Researcher: A lone aspartate sits among the largely hydrophobic side chains of this site on CcmK, a carbon dioxide-concentrating mechanism protein.

The target sequence is: MNGNALGLIETMGLVCLITSVDAMLKAASVELASPIIKLDGGVVSVMVRGDVSSVRAAVEAGAEAASKSGELRAAHVIPRPGQAIVQAYAGGSR

The starting minibinder, 69 residues long, is: SKQEAQAILDYVEKNKNYELNKFLRYIIKVFYLDDYPERAKEILAIPDNEEGAEEFREKFKAFMREIQQ

The two are predicted to dock like this:
């Protein structure tokens, strides 16, 4: 995998997140970079990784899909993530 | 919920891309392992590789059908 940019999608509920993940993986050359993270209030999130242009394309497609299927809560591209962000999401799978 | 299980099943039936299997494993681990430990462990024991992909997908779908009832 080339590139170390991260994309983040947060949605209300798992159904919306699945739709977003499918769109992200179909739109660009990205891979899952985190487990599914449960947040307060029924919010769920996941990260993808790839080069910056691929992650921007994936997040754009995923955010659009999530907005059409339900409640998108957040969509972010992190072009050069710091170690703390990477470690926090990698450690959440336990 | 039963509604979530139905939506997951519908989505998985439409998507033949086995790249989603890793994501589906996270769904089991995060949402179903505590409530259905024996069934979840059985499904998660299937190797995460090309040879196990179809078996995993079929058992995942069967599990979702059981939940939605």
């Amino acid at each position: 995998m080339n590139g170390n940019a991260l994309g983040l999608i947060e949605t209300m509920g798992l159904v919306c997140l699945i739709t977003s993940v499918d769109a992200m993986l179909k739109a660009a050359s990205v891979e899952l970079a985190s487990p599914i993270i449960k947040l307060d209030g029924g919010v769920v999130s996941v990260m993808v990784r790839g080069d910056v242009s691929s992650v921007r394309a994936a997040v754009e497609a995923g955010a659009e899909a999530a907005s059409k299927s339900g409640e998108l809560r957040a969509a972010h591209v992190i072009p050069r993530p710091g170690q703390a962000i990477v470690q926090a999401y990698a450690g959440g799978s336990r | 919920s039963k509604q979530e299980a139905q939506a997951i099943l519908d989505y998985v039936e439409k998507n033949k891309n086995y790249e989603l299997n890793k994501f589906l494993r996270y769904i089991i681990k995060v949402f179903y392992l505590d409530d259905y430990p024996e069934r979840a462990k059985e499904i998660l024991a299937i190797p995460d590789n090309e040879e196990g992909a179809e078996e995993f997908r079929e058992k995942f779908k069967a599990f979702m059908r059981e939940i939605q009832q």

Modeller: Every structure and outcome here is computed rather than measured, with each predicted complex judged at its interface. Each mutant is compared with the parent, the best design so far.

Researcher: What does F23R do? The binder's F23, on helix 2, rests against target L17, I18, V21, L32 and I36.

Modeller: Predicted binding is sharply reduced, and the model cannot place the mutant reliably. Burying a charge in this hydrophobic pocket is probably costly.

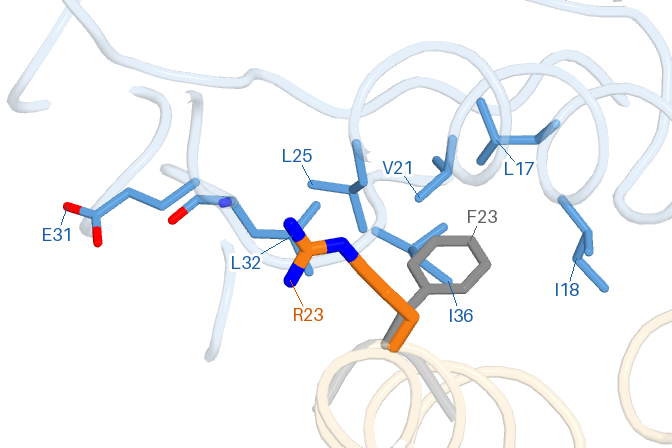
F23R laid onto the parent's pose near target L17, I18, V21, L32 and I36, with the old side chain gray, the new one orange and target residues blue. In every panel, a dashed line is a polar contact in that particular model; the text counts only contacts that most of the models share.

Researcher: And F23W, which keeps an aromatic ring in that pocket?

Modeller: It is far less likely to bind, by the model, and its position is uncertain. The indole may be too bulky for the space phenylalanine fills.

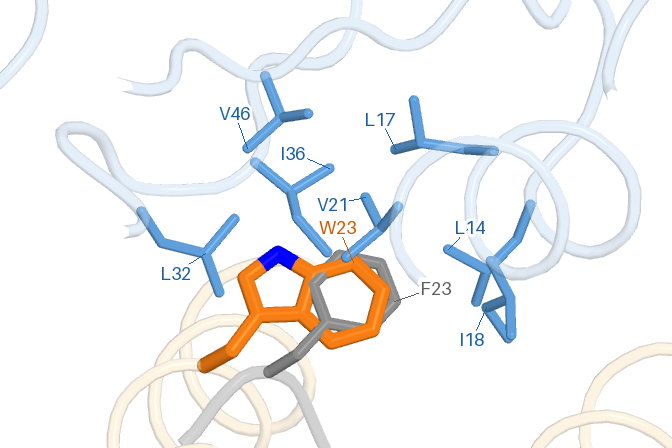
F23W with target L17, I18, V21, L32 and I36.

Researcher: Further along helix 2, V30 leans on target K38. What about V30Y?

Modeller: That substitution is computed to be unfavorable. No dependable pose emerges, so a poor fit for the large ring is only a guess.

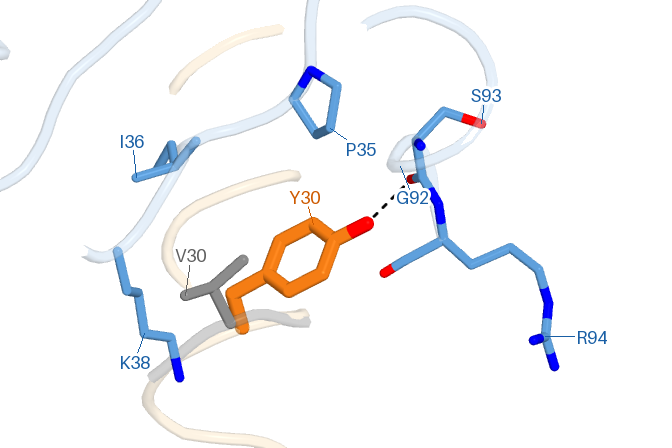
V30Y with target P35, I36 and K38.

Researcher: Its neighbor F31 meets target L14, I36, K38 and V44. How does F31M fare?

Modeller: Predicted affinity is lower, and the binding geometry is unresolved. Flexible methionine may cover this patch less well than a flat, rigid ring.

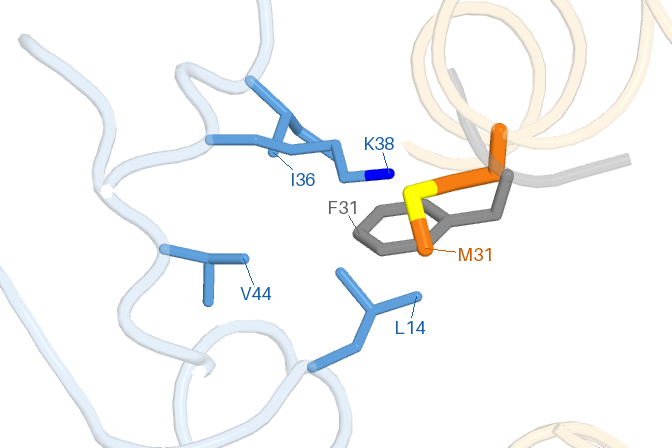
F31M with target L14, I36, K38 and V44.

Researcher: E19, early in the binder's helix 2, has no consistent target contact. What happens with E19K?

Modeller: Predicted binding is greatly improved, and this becomes the parent. K19 only grazes target L25, while binder E4 and I8 now reach target L14, with E4 hydrogen bonding to its backbone. A positive charge may suit the surroundings of target D22, though no salt bridge appears.

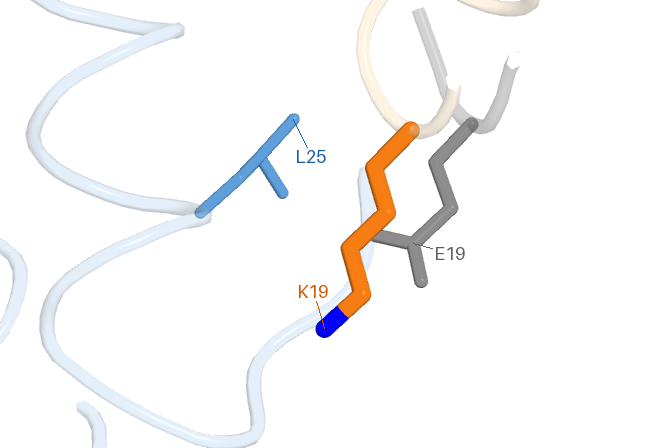
E19K with target L25.

Researcher: What of I27V? In this parent, I27 on helix 2 lies against target L14, I18 and I36.

Modeller: It outperforms the parent in silico and is carried forward. Valine keeps the same partners with one less carbon, and binder E4 loses its hydrogen bond to target L14. The smaller side chain may settle more easily, but the contacts don't explain the gain.

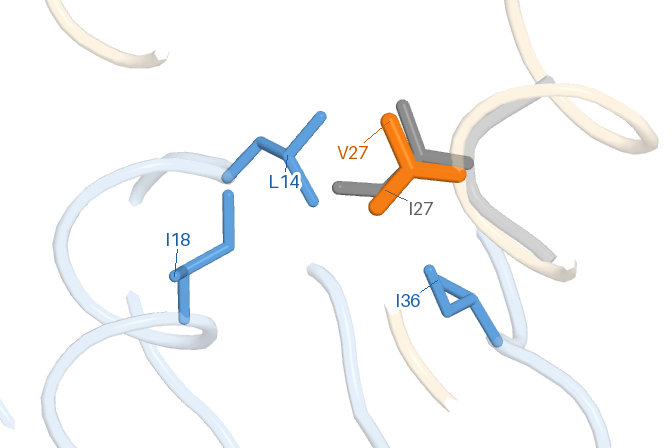
I27V with target L14, I18 and I36.

Researcher: On the binder's helix 1, E4 still touches target L14. Does E4M matter?

Modeller: Predicted binding is essentially unchanged, so the parent stays. Methionine also touches target L14, while binder I8 loses that contact, so any hydrophobic gain may be offset.

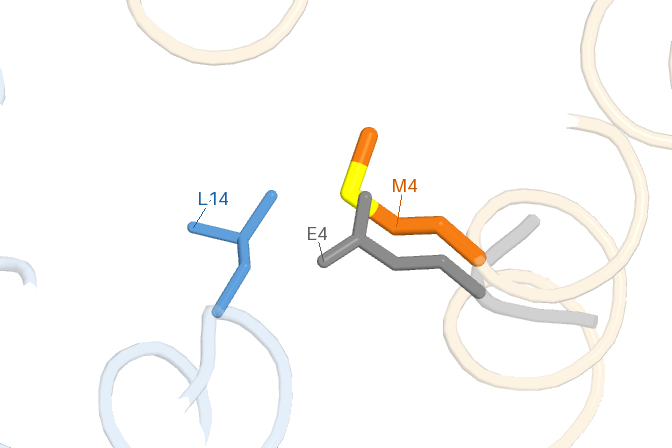
E4M with target L14.

Researcher: A turn along, binder A7 sits against target V15. And A7L?

Modeller: The mutant underperforms in silico. Leucine still meets target V15, but perhaps crowds a gap that alanine already fills.

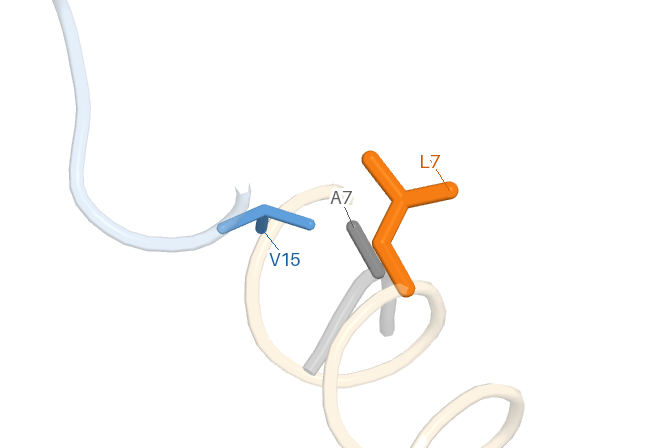
A7L with target V15.

Researcher: The pocket around binder F23 now also includes target V46. What does F23D give?

Modeller: Much lower predicted affinity, with no trustworthy placement. Aspartate would remove the ring's packing and bring a carboxylate into nonpolar surroundings.

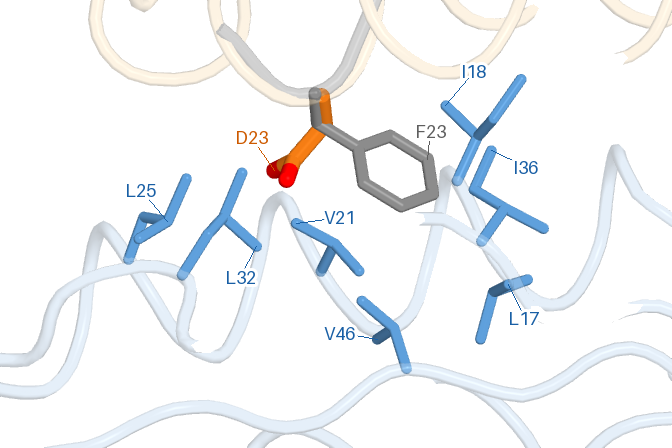
F23D laid onto the parent's pose near target L17, I18, V21, L32, I36 and V46.

Researcher: Binder Y26, on helix 2, spans target L32, S34, P35, I36 and S93, hydrogen bonding to the S93 backbone. How about Y26Q?

Modeller: It is computed to be about neutral and is not kept. Glutamine retains only target P35 and I36, while binder F31 picks up target V44. The tyrosine's hydrogen bond seems dispensable.

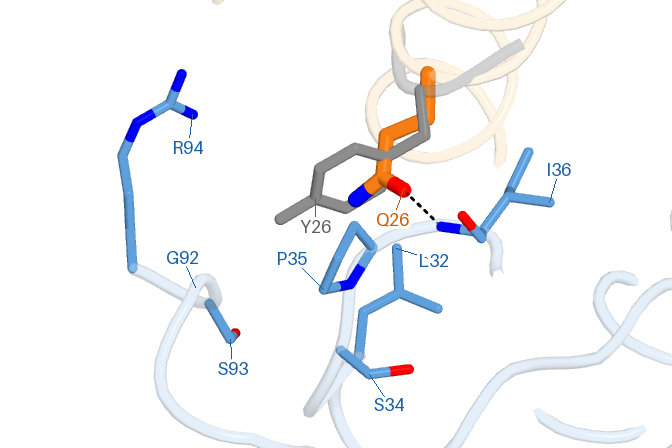
Y26Q with target L32, S34, P35, I36 and S93.

Researcher: Binder K19 rests on target L25 in this parent. What follows from K19F?

Modeller: Predicted binding is greatly reduced. The ring merely brushes target L25. Since both glutamate and phenylalanine trail lysine, the positive charge probably matters more than hydrophobic contact.

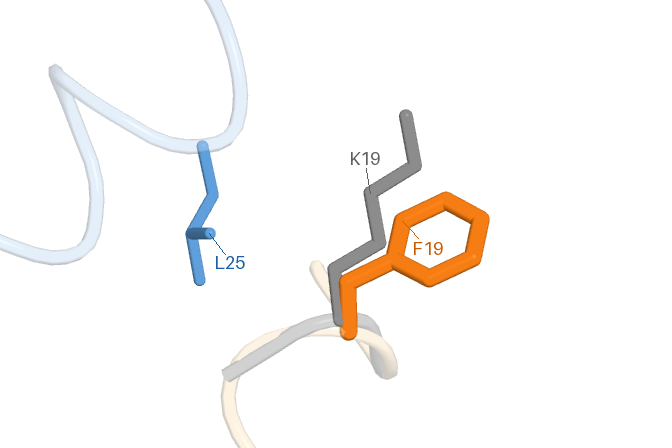
K19F with target L25.

Researcher: And V30W, where the binder's valine touches target K38?

Modeller: By the model, it is less likely to bind. Tryptophan reaches target P35, S93 and R94, and its backbone hydrogen bonds to target K38. However, binder Y26 loses target S34 and binder V27 loses target I36, suggesting that a large ring disturbs neighboring packing.

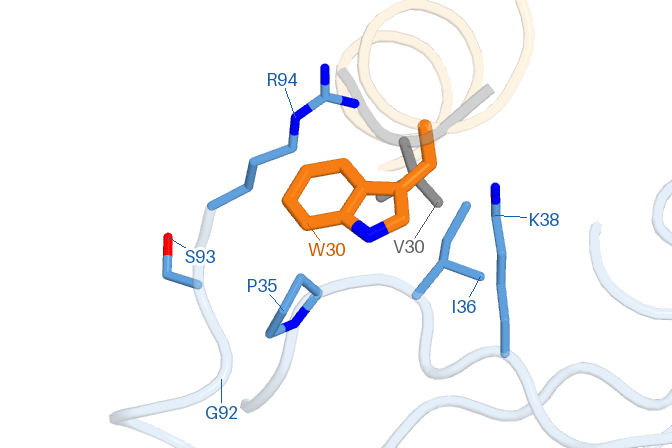
V30W with target P35, K38, S93 and R94.

Researcher: Y11, on the binder's helix 1, contacts target I18 and T19 and hydrogen bonds to that lone aspartate, D22. What does Y11H do?

Modeller: Predicted affinity is lower. Histidine keeps target I18 and T19 but loses D22 altogether, probably because it lacks the reach of tyrosine's hydroxyl.

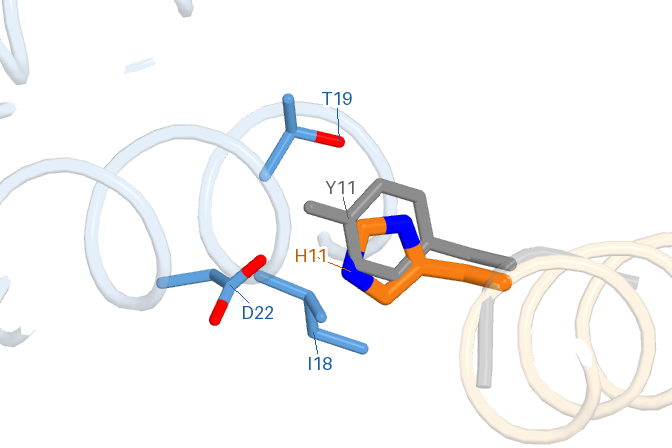
Y11H with target I18, T19 and D22.

Researcher: What if F23G removes the binder's side chain from the hydrophobic pocket?

Modeller: That is computed to be strongly unfavorable. Glycine only skims target L32 and I36. Binder L20 and L24 gain contact with target I18, and binder V27 loses target I36. This rearrangement apparently cannot replace the missing ring.

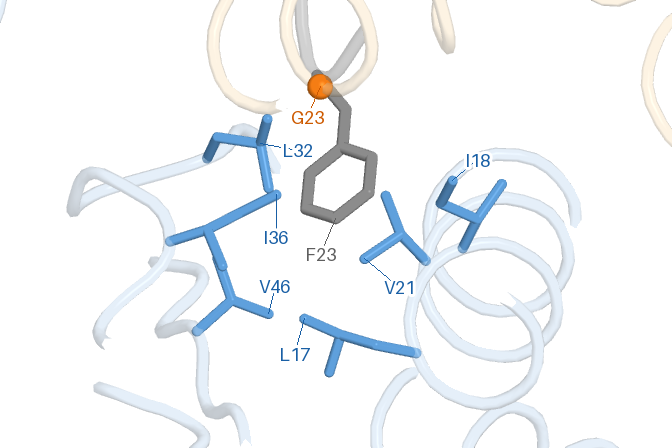
F23G with target L17, I18, V21, L32, I36 and V46.

Researcher: How does Y26L compare, replacing the binder tyrosine that lies along target L32, S34, P35, I36 and S93?

Modeller: Predicted binding is about unchanged, and tyrosine stays. Leucine touches only target I36, again suggesting that the wider contacts add little.

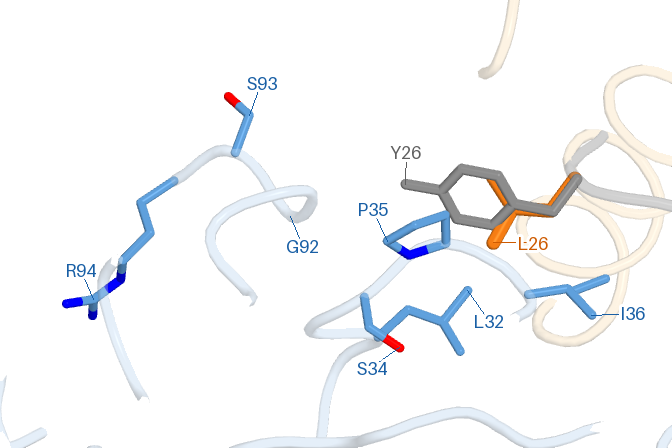
Y26L with target L32, S34, P35, I36 and S93.

Researcher: K61, on the binder's helix 4, makes no regular contact with the target. What about K61L?

Modeller: Predicted affinity is higher, making this the new parent. Leucine has no regular target contact either, so the interface offers no explanation. It might stabilize the binder's own fold.

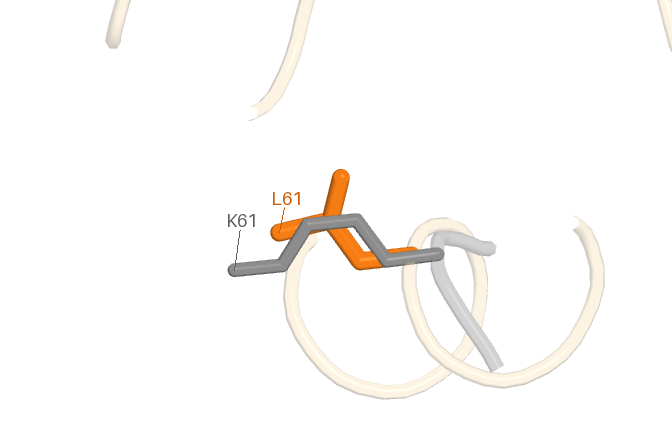
K61L, with no target residue close enough to be drawn.

Researcher: Binder N15, in a loop, is just within reach of target D22 and K26. And N15E?

Modeller: It underperforms in silico by a wide margin. Glutamate forms a salt bridge with target K26 but also sits close to target D22, and repulsion between the carboxylates probably dominates.

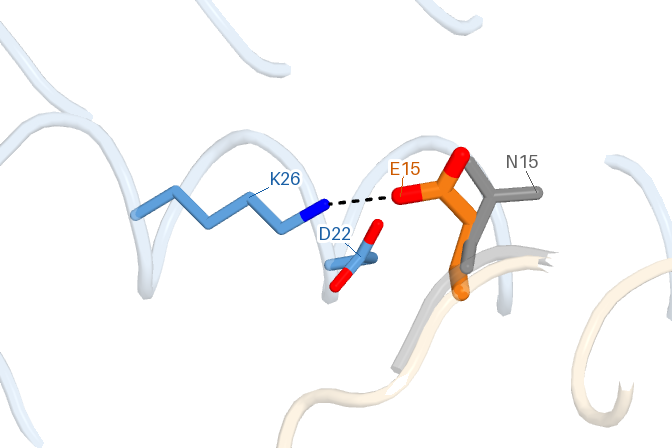
N15E with target D22 and K26.

Researcher: What does V30I do, adding a carbon to the binder valine beside target K38?

Modeller: It performs about like the parent in silico and is not adopted. Isoleucine keeps the same contact, so a modest branched side chain seems sufficient.

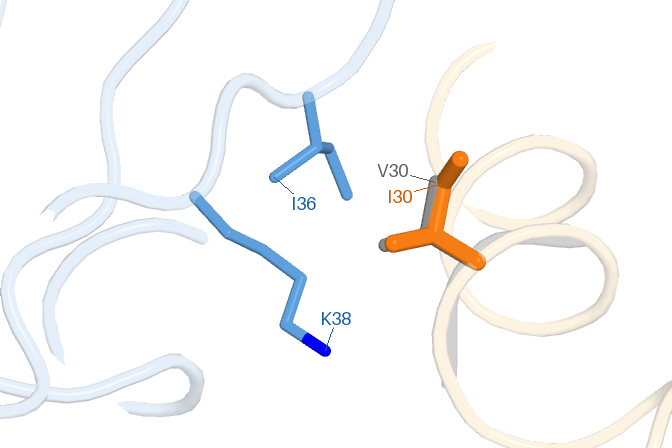
V30I with target I36 and K38.

Researcher: Which design is best overall?

Modeller: The one carrying E19K, I27V and K61L. Its predicted binding is greatly improved over the start, and its interface is modelled with confidence.

Its sequence is: SKQEAQAILDYVEKNKNYKLNKFLRYVIKVFYLDDYPERAKEILAIPDNEEGAEEFREKFLAFMREIQQ

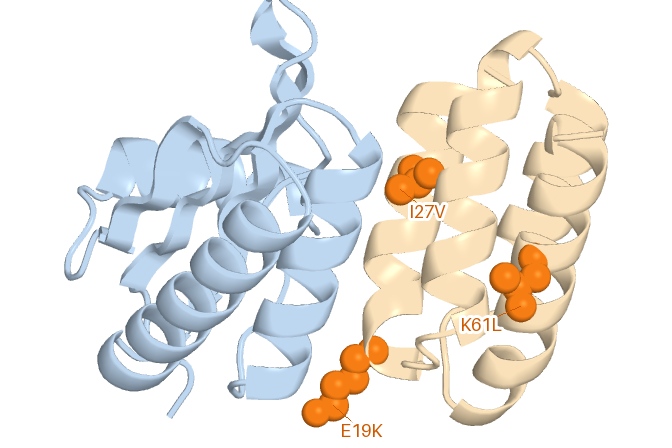
The final complex, with the target pale blue, the binder pale orange and the side chains from E19K, I27V and K61L as orange spheres.

Researcher: So what does this target want from a binder?

Modeller: The predictions favor a hydrophobic face on binder helix 2, centered on F23 in the pocket of target L17, I18, V21, L32, I36 and V46. Charge, extra bulk or an empty space there is heavily penalized. Beside it, they prefer valine to isoleucine at binder position 27 and phenylalanine to methionine at 31. On helix 1, they favor Y11 reaching target D22 and a small A7 against target V15.

At the rim, they favor lysine at binder position 19 and disfavor glutamate at 15 or 19, even when it gains a salt bridge. Binder position 30 takes valine or isoleucine better than large aromatics, while 4 and 26 tolerate the substitutions tried. Away from the interface, they favor leucine at binder position 61.